# Swapping side chains on a minibinder for a Bacteroidales HTH protein

The target is an HTH cro/C1-type domain-containing protein from Bacteroidales.

Target sequence: MSQESKVGERLKIFFKEKGLTQVQIAERVGTTQQVVQKLLNGRPFGKRTAATWSKEFGLNPAWLITNQGEMMLEDMNAKINTTKNVVEIGANVFAEQILKMISEGVIYPASVVKDKDAIIESKDEEIQRLNRENGALRQQIEQLQNELKGKSAAQTGAGVA

Starting binder: SKQFKKLEKAANGFIKAAKFELDEIEKKLKEAKAMSPATAEIVDEMLEELKELRKEAKAFSNIVKKVAKLVKPQ

All structures and binding effects here are computed predictions, with nothing measured at the bench.

## 1. L22->Q/P37->Y

Binder L22 (helix 1) rests against target T83, while P37 (helix 2) has no stable partner. The pair is expected to weaken binding severely, leaving the starting design as the current lead. No reliable pose emerges. Lost nonpolar packing or tyrosine's bulk could be responsible.

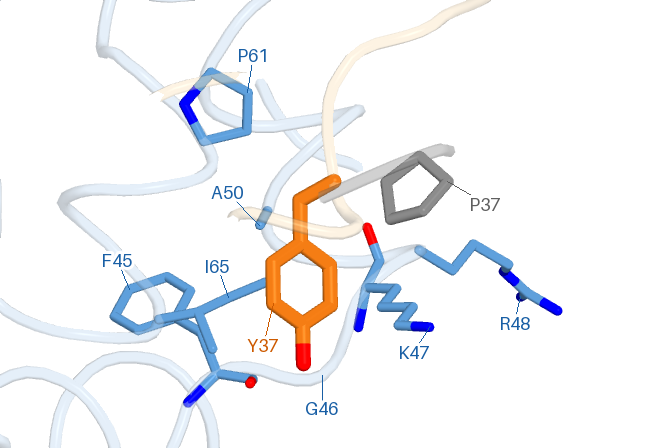
P37->Y overlaid on the earlier pose near target K47, P61 and I65, with the old side chain gray, the new orange and target residues blue. These views use one predicted model apiece and draw its polar contacts as dashes; the text follows the consensus of the predictions, so the two can differ.

## 2. M46->V/A59->Y

On binder helix 2, M46 lies against target L73, N77 and I80, and A59 makes no consistent contact. This mutant is predicted to lose much of its affinity and is dropped. Its placement is uncertain. Valine may be too short to replace methionine, though the tyrosine could also be at fault.

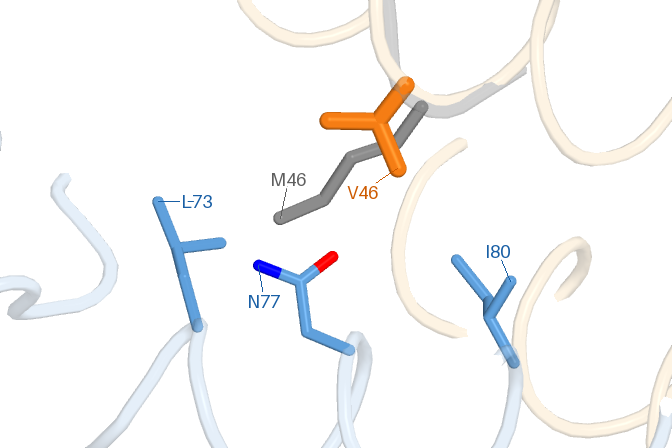
M46->V overlaid on the earlier pose beside target L73, N77 and I80.

## 3. K2->V/K28->N/M46->Q

On binder helix 1, K2 has no stable partner and K28 grazes target M76. M46 again starts against target L73, N77 and I80. When these swaps are introduced, the modelled complex is much tighter, making this the current lead.

Q46 hydrogen-bonds to target N77 and the L73 backbone, and N28 to target N60 and the Q68 backbone. V2 stays unengaged, while binder I42 and V43 settle onto target L73. The amides probably help by satisfying polar groups beside a hydrophobic patch, but neither is tested alone.

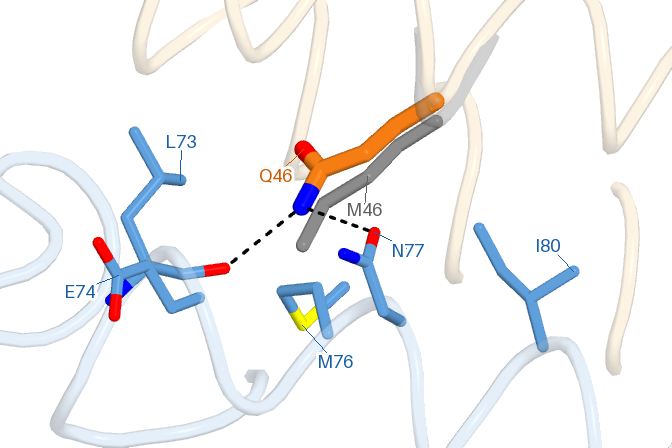
M46->Q near target L73, N77 and I80, with the old binder overlaid on the new pose.

## 4. E31->L/P73->S

Binder E31 (helix 1) brushes target A62, and P73 (helix 2) has no regular contact. With these swaps, the binder likely ranks above the current lead in predicted binding, and replaces it. L31 packs against target A62, whose methyl group plausibly suits leucine better than a carboxylate. S73 stays unengaged, but its neighbor Q74 gains a hydrogen bond to the target Y108 backbone, so either swap could contribute.

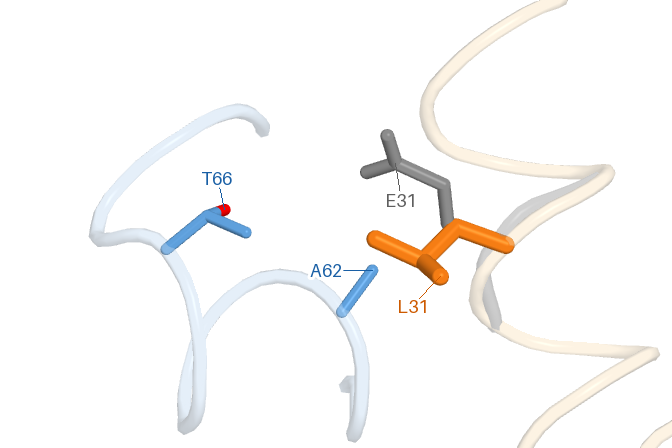
E31->L near target A62 and T66, with the old binder overlaid on the new pose.

## 5. L22->Y/M35->R/F60->R

On binder helix 1, L22 meets target T83, and M35 meets target K47, P61 and I65. F60 (helix 2) covers target G90, A91, F94 and L148. The combination is expected to weaken binding sharply and is discarded. No dependable pose is found, possibly because charged arginines are costly to bury on largely nonpolar patches.

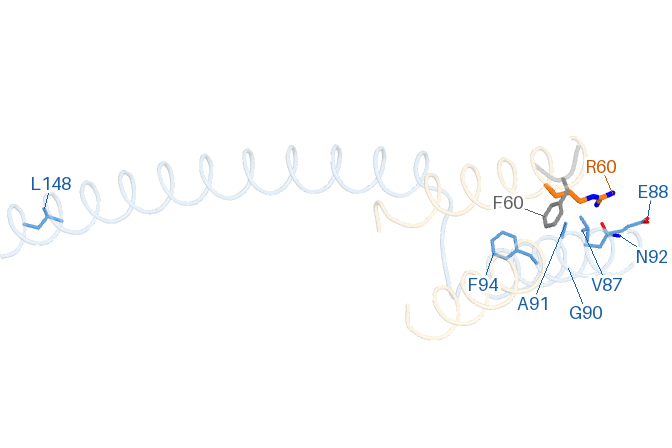
F60->R with target G90, A91 and F94.

## 6. M35->L/E56->K

Binder M35 touches target K47, P61 and I65, while E56 (helix 2) sits near the similarly charged target E88. The mutant is predicted to keep the affinity of the current lead, which stays. L35 preserves the packing. K56 forms a salt bridge with target E88 but approaches target K84, perhaps trading one repulsion for another.

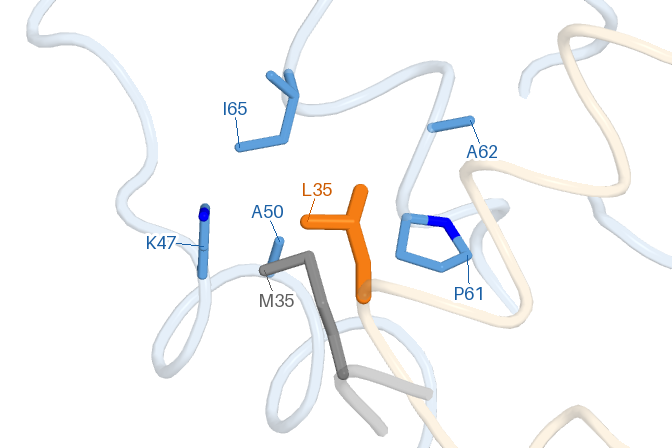
M35->L with target K47, P61 and I65.

## 7. A34->S/V67->T

Binder A34 (helix 1) skims target K47, and V67 (helix 2) leans on target F94 and I98. With both swaps introduced, the computed complex is about as tight, so neither is kept. S34 has no stable contact. T67 retains valine's partners, probably because the two have similar shapes.

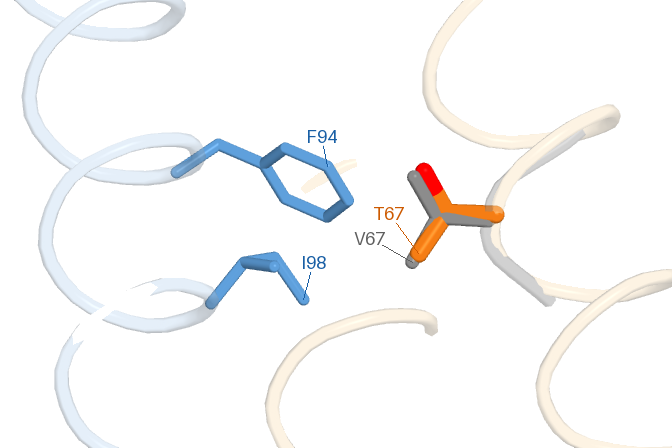
V67->T with target F94 and I98.

## 8. L29->Y/Q74->N

Binder L29 (helix 1) contacts target M76. The terminal Q74 touches target Y108 and V113 and hydrogen-bonds to the Y108 backbone. This mutant likely ranks far below the current lead in predicted binding and is dropped. Y29 reaches target I80 and hydrogen-bonds to N77, but the pose shifts, binder I42 and V43 leave target L73, and N74 disengages. The larger ring may displace the binder, and the shorter amide may lack reach.

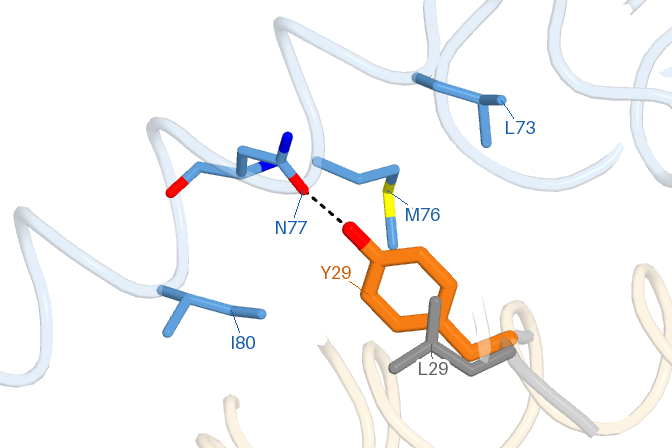
L29->Y with target M76, N77 and I80.

## 9. E49->F/L53->F/F60->L

Along binder helix 2, E49 grazes target I80, L53 meets target T83, K84 and V87, and F60 covers target G90, A91, F94 and L148. These swaps are expected to weaken binding and are not kept. F49 remains peripheral, F53 shifts to target I80 and K84, and L60 retains only target A91. Losing the broad ring at 60 is a plausible cause.

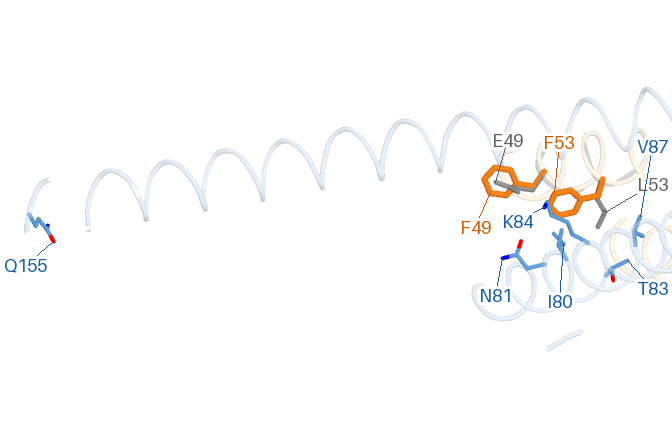
L53->F and E49->F with target I80, K84 and V87.

## 10. A11->H/V67->T

Binder A11 (helix 1) touches target F94, and V67 touches target F94 and I98. The mutant is predicted to match the affinity of the current lead, which stands. Both positions hold their packing, and H11 adds a hydrogen bond to the target G90 backbone. That bond may only repay the cost of shedding water.

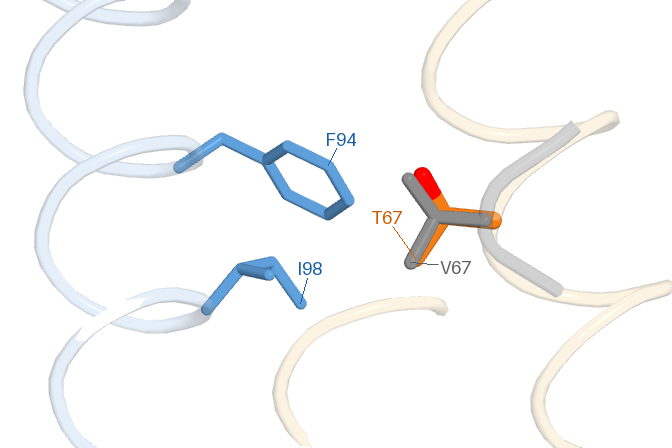
V67->T beside target F94 and I98.

## 11. M35->I/L53->T

Binder M35 lies against target K47, P61 and I65, and L53 against target T83, K84 and V87. When these swaps are introduced, the modelled complex is tighter, and the mutant becomes the current lead. I35 adds target A51 to methionine's partners. T53 gives up target V87, which binder A57 picks up. Branched, compact side chains may seat the helices better, though their contributions cannot be separated.

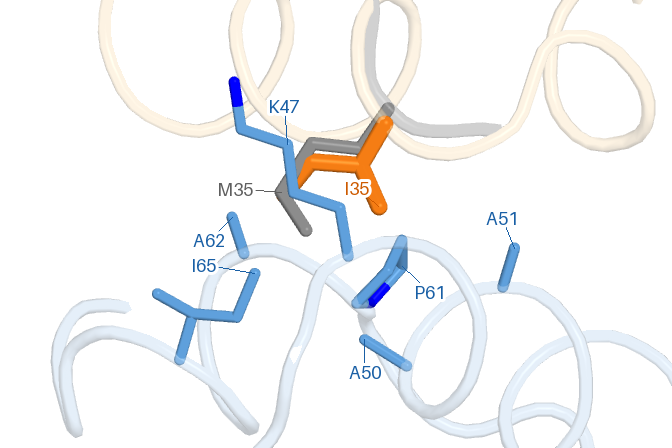
M35->I with target K47, A51, P61 and I65.

## 12. E21->Q/V43->I

Binder E21 (helix 1) forms a salt bridge with target K79, and V43 (helix 2) contacts target L73. The mutant likely ranks alongside the current lead in predicted binding and is not adopted. Q21 loses the bridge and only brushes target T83, while I43 holds target L73. The bridge appears dispensable here.

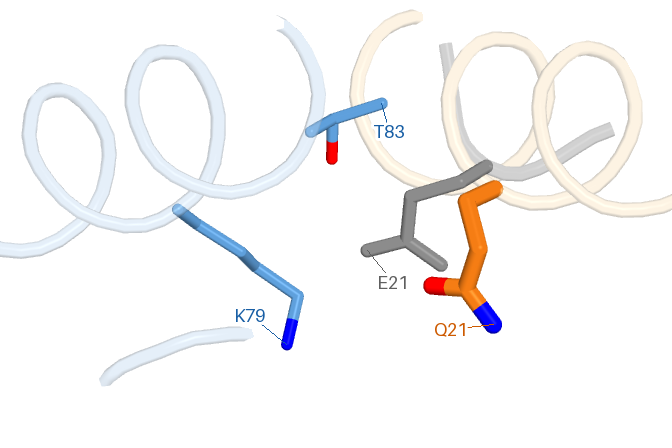
E21->Q with target K79 and T83.

## 13. I25->L/I35->K/Q46->M

Binder I25 (helix 1) meets target K79 and I80, and I35 sits among target K47, A51, P61 and I65. Q46 hydrogen-bonds to target L73 and N77. The set is expected to weaken binding and is discarded. L25 adds target M76, K35 loses target A51 and P61, and M46 packs broadly without the hydrogen bonds. Those losses, or placing lysine beside target K47, probably outweigh the added packing.

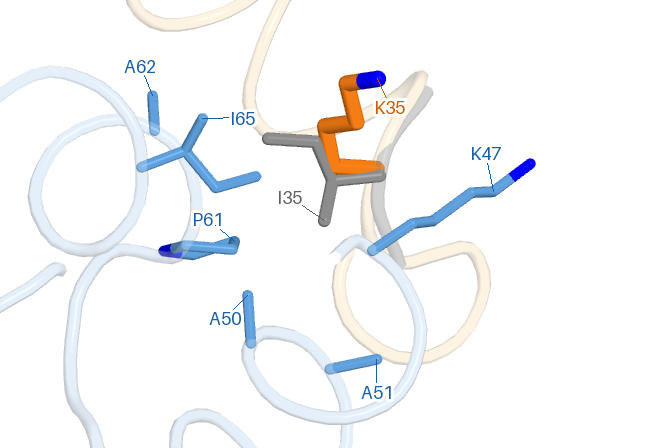
I35->K with target K47, A51, P61 and I65.

## 14. E49->M/L70->T

On binder helix 2, E49 lightly touches target I80 and N81, and L70 skims target Y108. The mutant is predicted to retain the current lead's affinity and is set aside. M49 rests on target N77 and I80, while T70 has no stable partner. The contacts do not explain why the extra packing brings no gain.

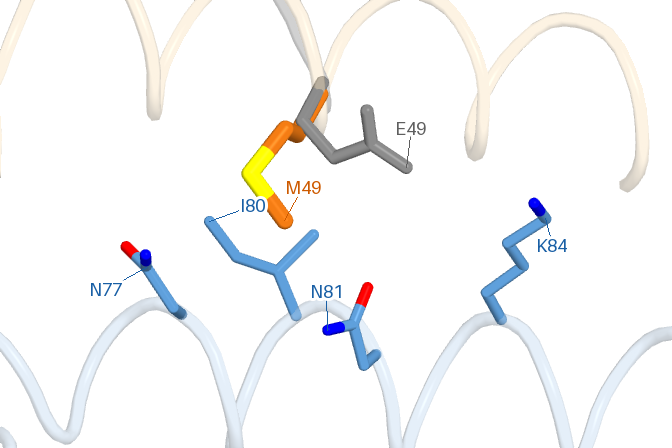
E49->M with target N77, I80 and N81.

## 15. S1->D/N28->A/I35->P

The binder's terminal S1 grazes target V106, N28 hydrogen-bonds to target N60 and Q68, and I35 fills the patch around target P61. With these swaps introduced, the computed complex is far weaker, so the current lead stays. D1 remains peripheral, A28 loses the hydrogen bonds, and P35 keeps only target K47. Both losses may matter, and proline could also distort the end of helix 1.

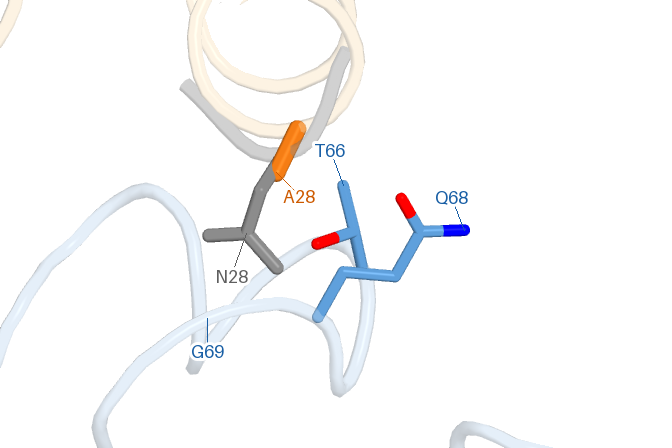
N28->A near target T66, Q68 and G69, with the old binder overlaid on the new pose.

## 16. I35->L/T53->I

Binder I35 contacts target K47, A51, P61 and I65, and T53 contacts target T83 and K84. This mutant likely ranks level with the current lead in predicted binding and is not carried forward. L35 loses target A51, and binder E56 loses its salt bridge to target K84. Binder I53, Q46 and L50 gain packing against target I80, which may compensate.

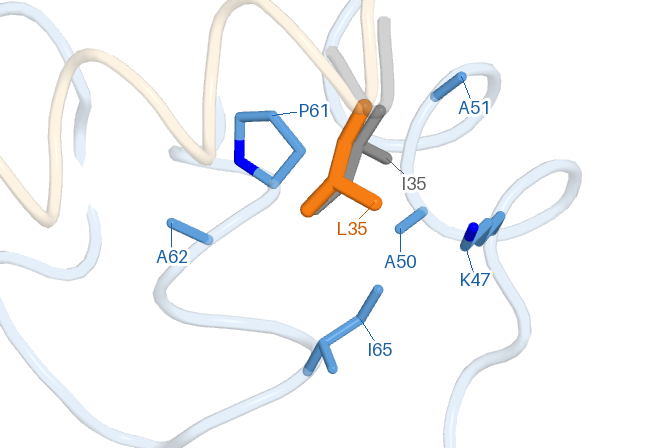
I35->L with target K47, A51, P61 and I65.

## 17. L22->V/T39->S/V67->W

Binder L22 meets target T83, T39 (helix 2) meets target P61 and L73, and V67 meets target F94 and I98. The swaps are expected to leave binding about as it is, and the current lead is retained. W67 extends to target I102 and I107, while V22 and S39 make only glancing contacts. Gains and losses may cancel.

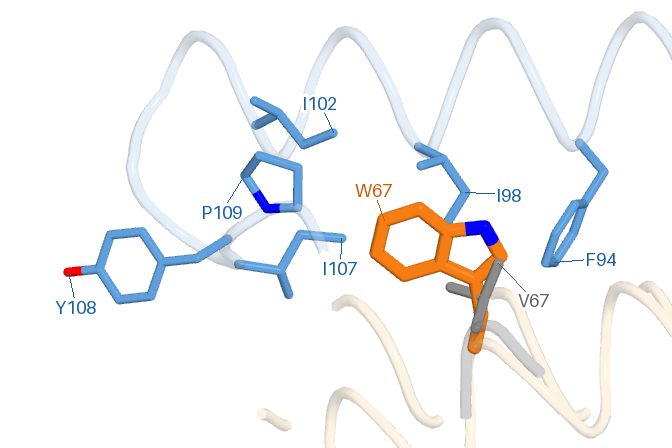
V67->W with target F94, I98, I102 and I107.

## The final design and what the target favors

Mutant 11 is the best overall, with far better predicted binding than the start. It carries K2->V/K28->N/E31->L/M35->I/M46->Q/L53->T/P73->S.

Final binder: SVQFKKLEKAANGFIKAAKFELDEIEKNLKLAKAISPATAEIVDEQLEELKETRKEAKAFSNIVKKVAKLVKSQ

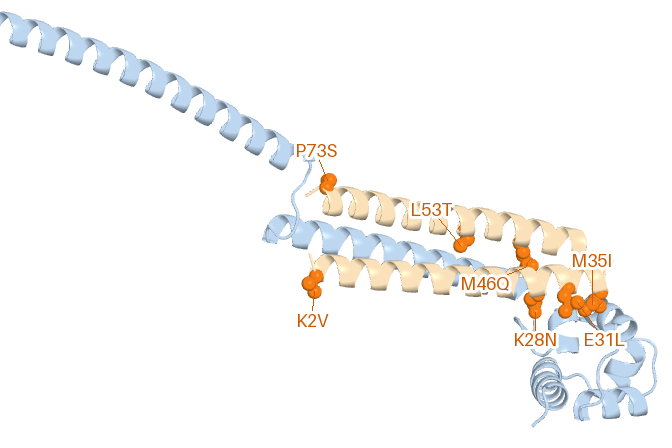
The final complex, with the target pale blue, the binder pale orange and side chains that differ from the start as orange spheres.

The predictions favor a largely nonpolar face with well-placed amides, although every preference is inferred from combined swaps. Binder L7, F60, V64 and V67 cover target F94, while I25, L29, I42 and V43 line the stretch from target L73 to I80. Binder N28 and Q46 supply hydrogen bonds to target N60, Q68, L73 and N77. The patch around target P61 and A62 favors leucine at binder position 31 and isoleucine or leucine at 35. Threonine or isoleucine suits position 53, and 67 tolerates both threonine and tryptophan.

The predictions disfavor combinations that put a positive charge or proline at binder position 35, remove the amides at 28 or 46, or replace F60. The same caution applies to tyrosine at 29 and to glutamine or tyrosine at 22.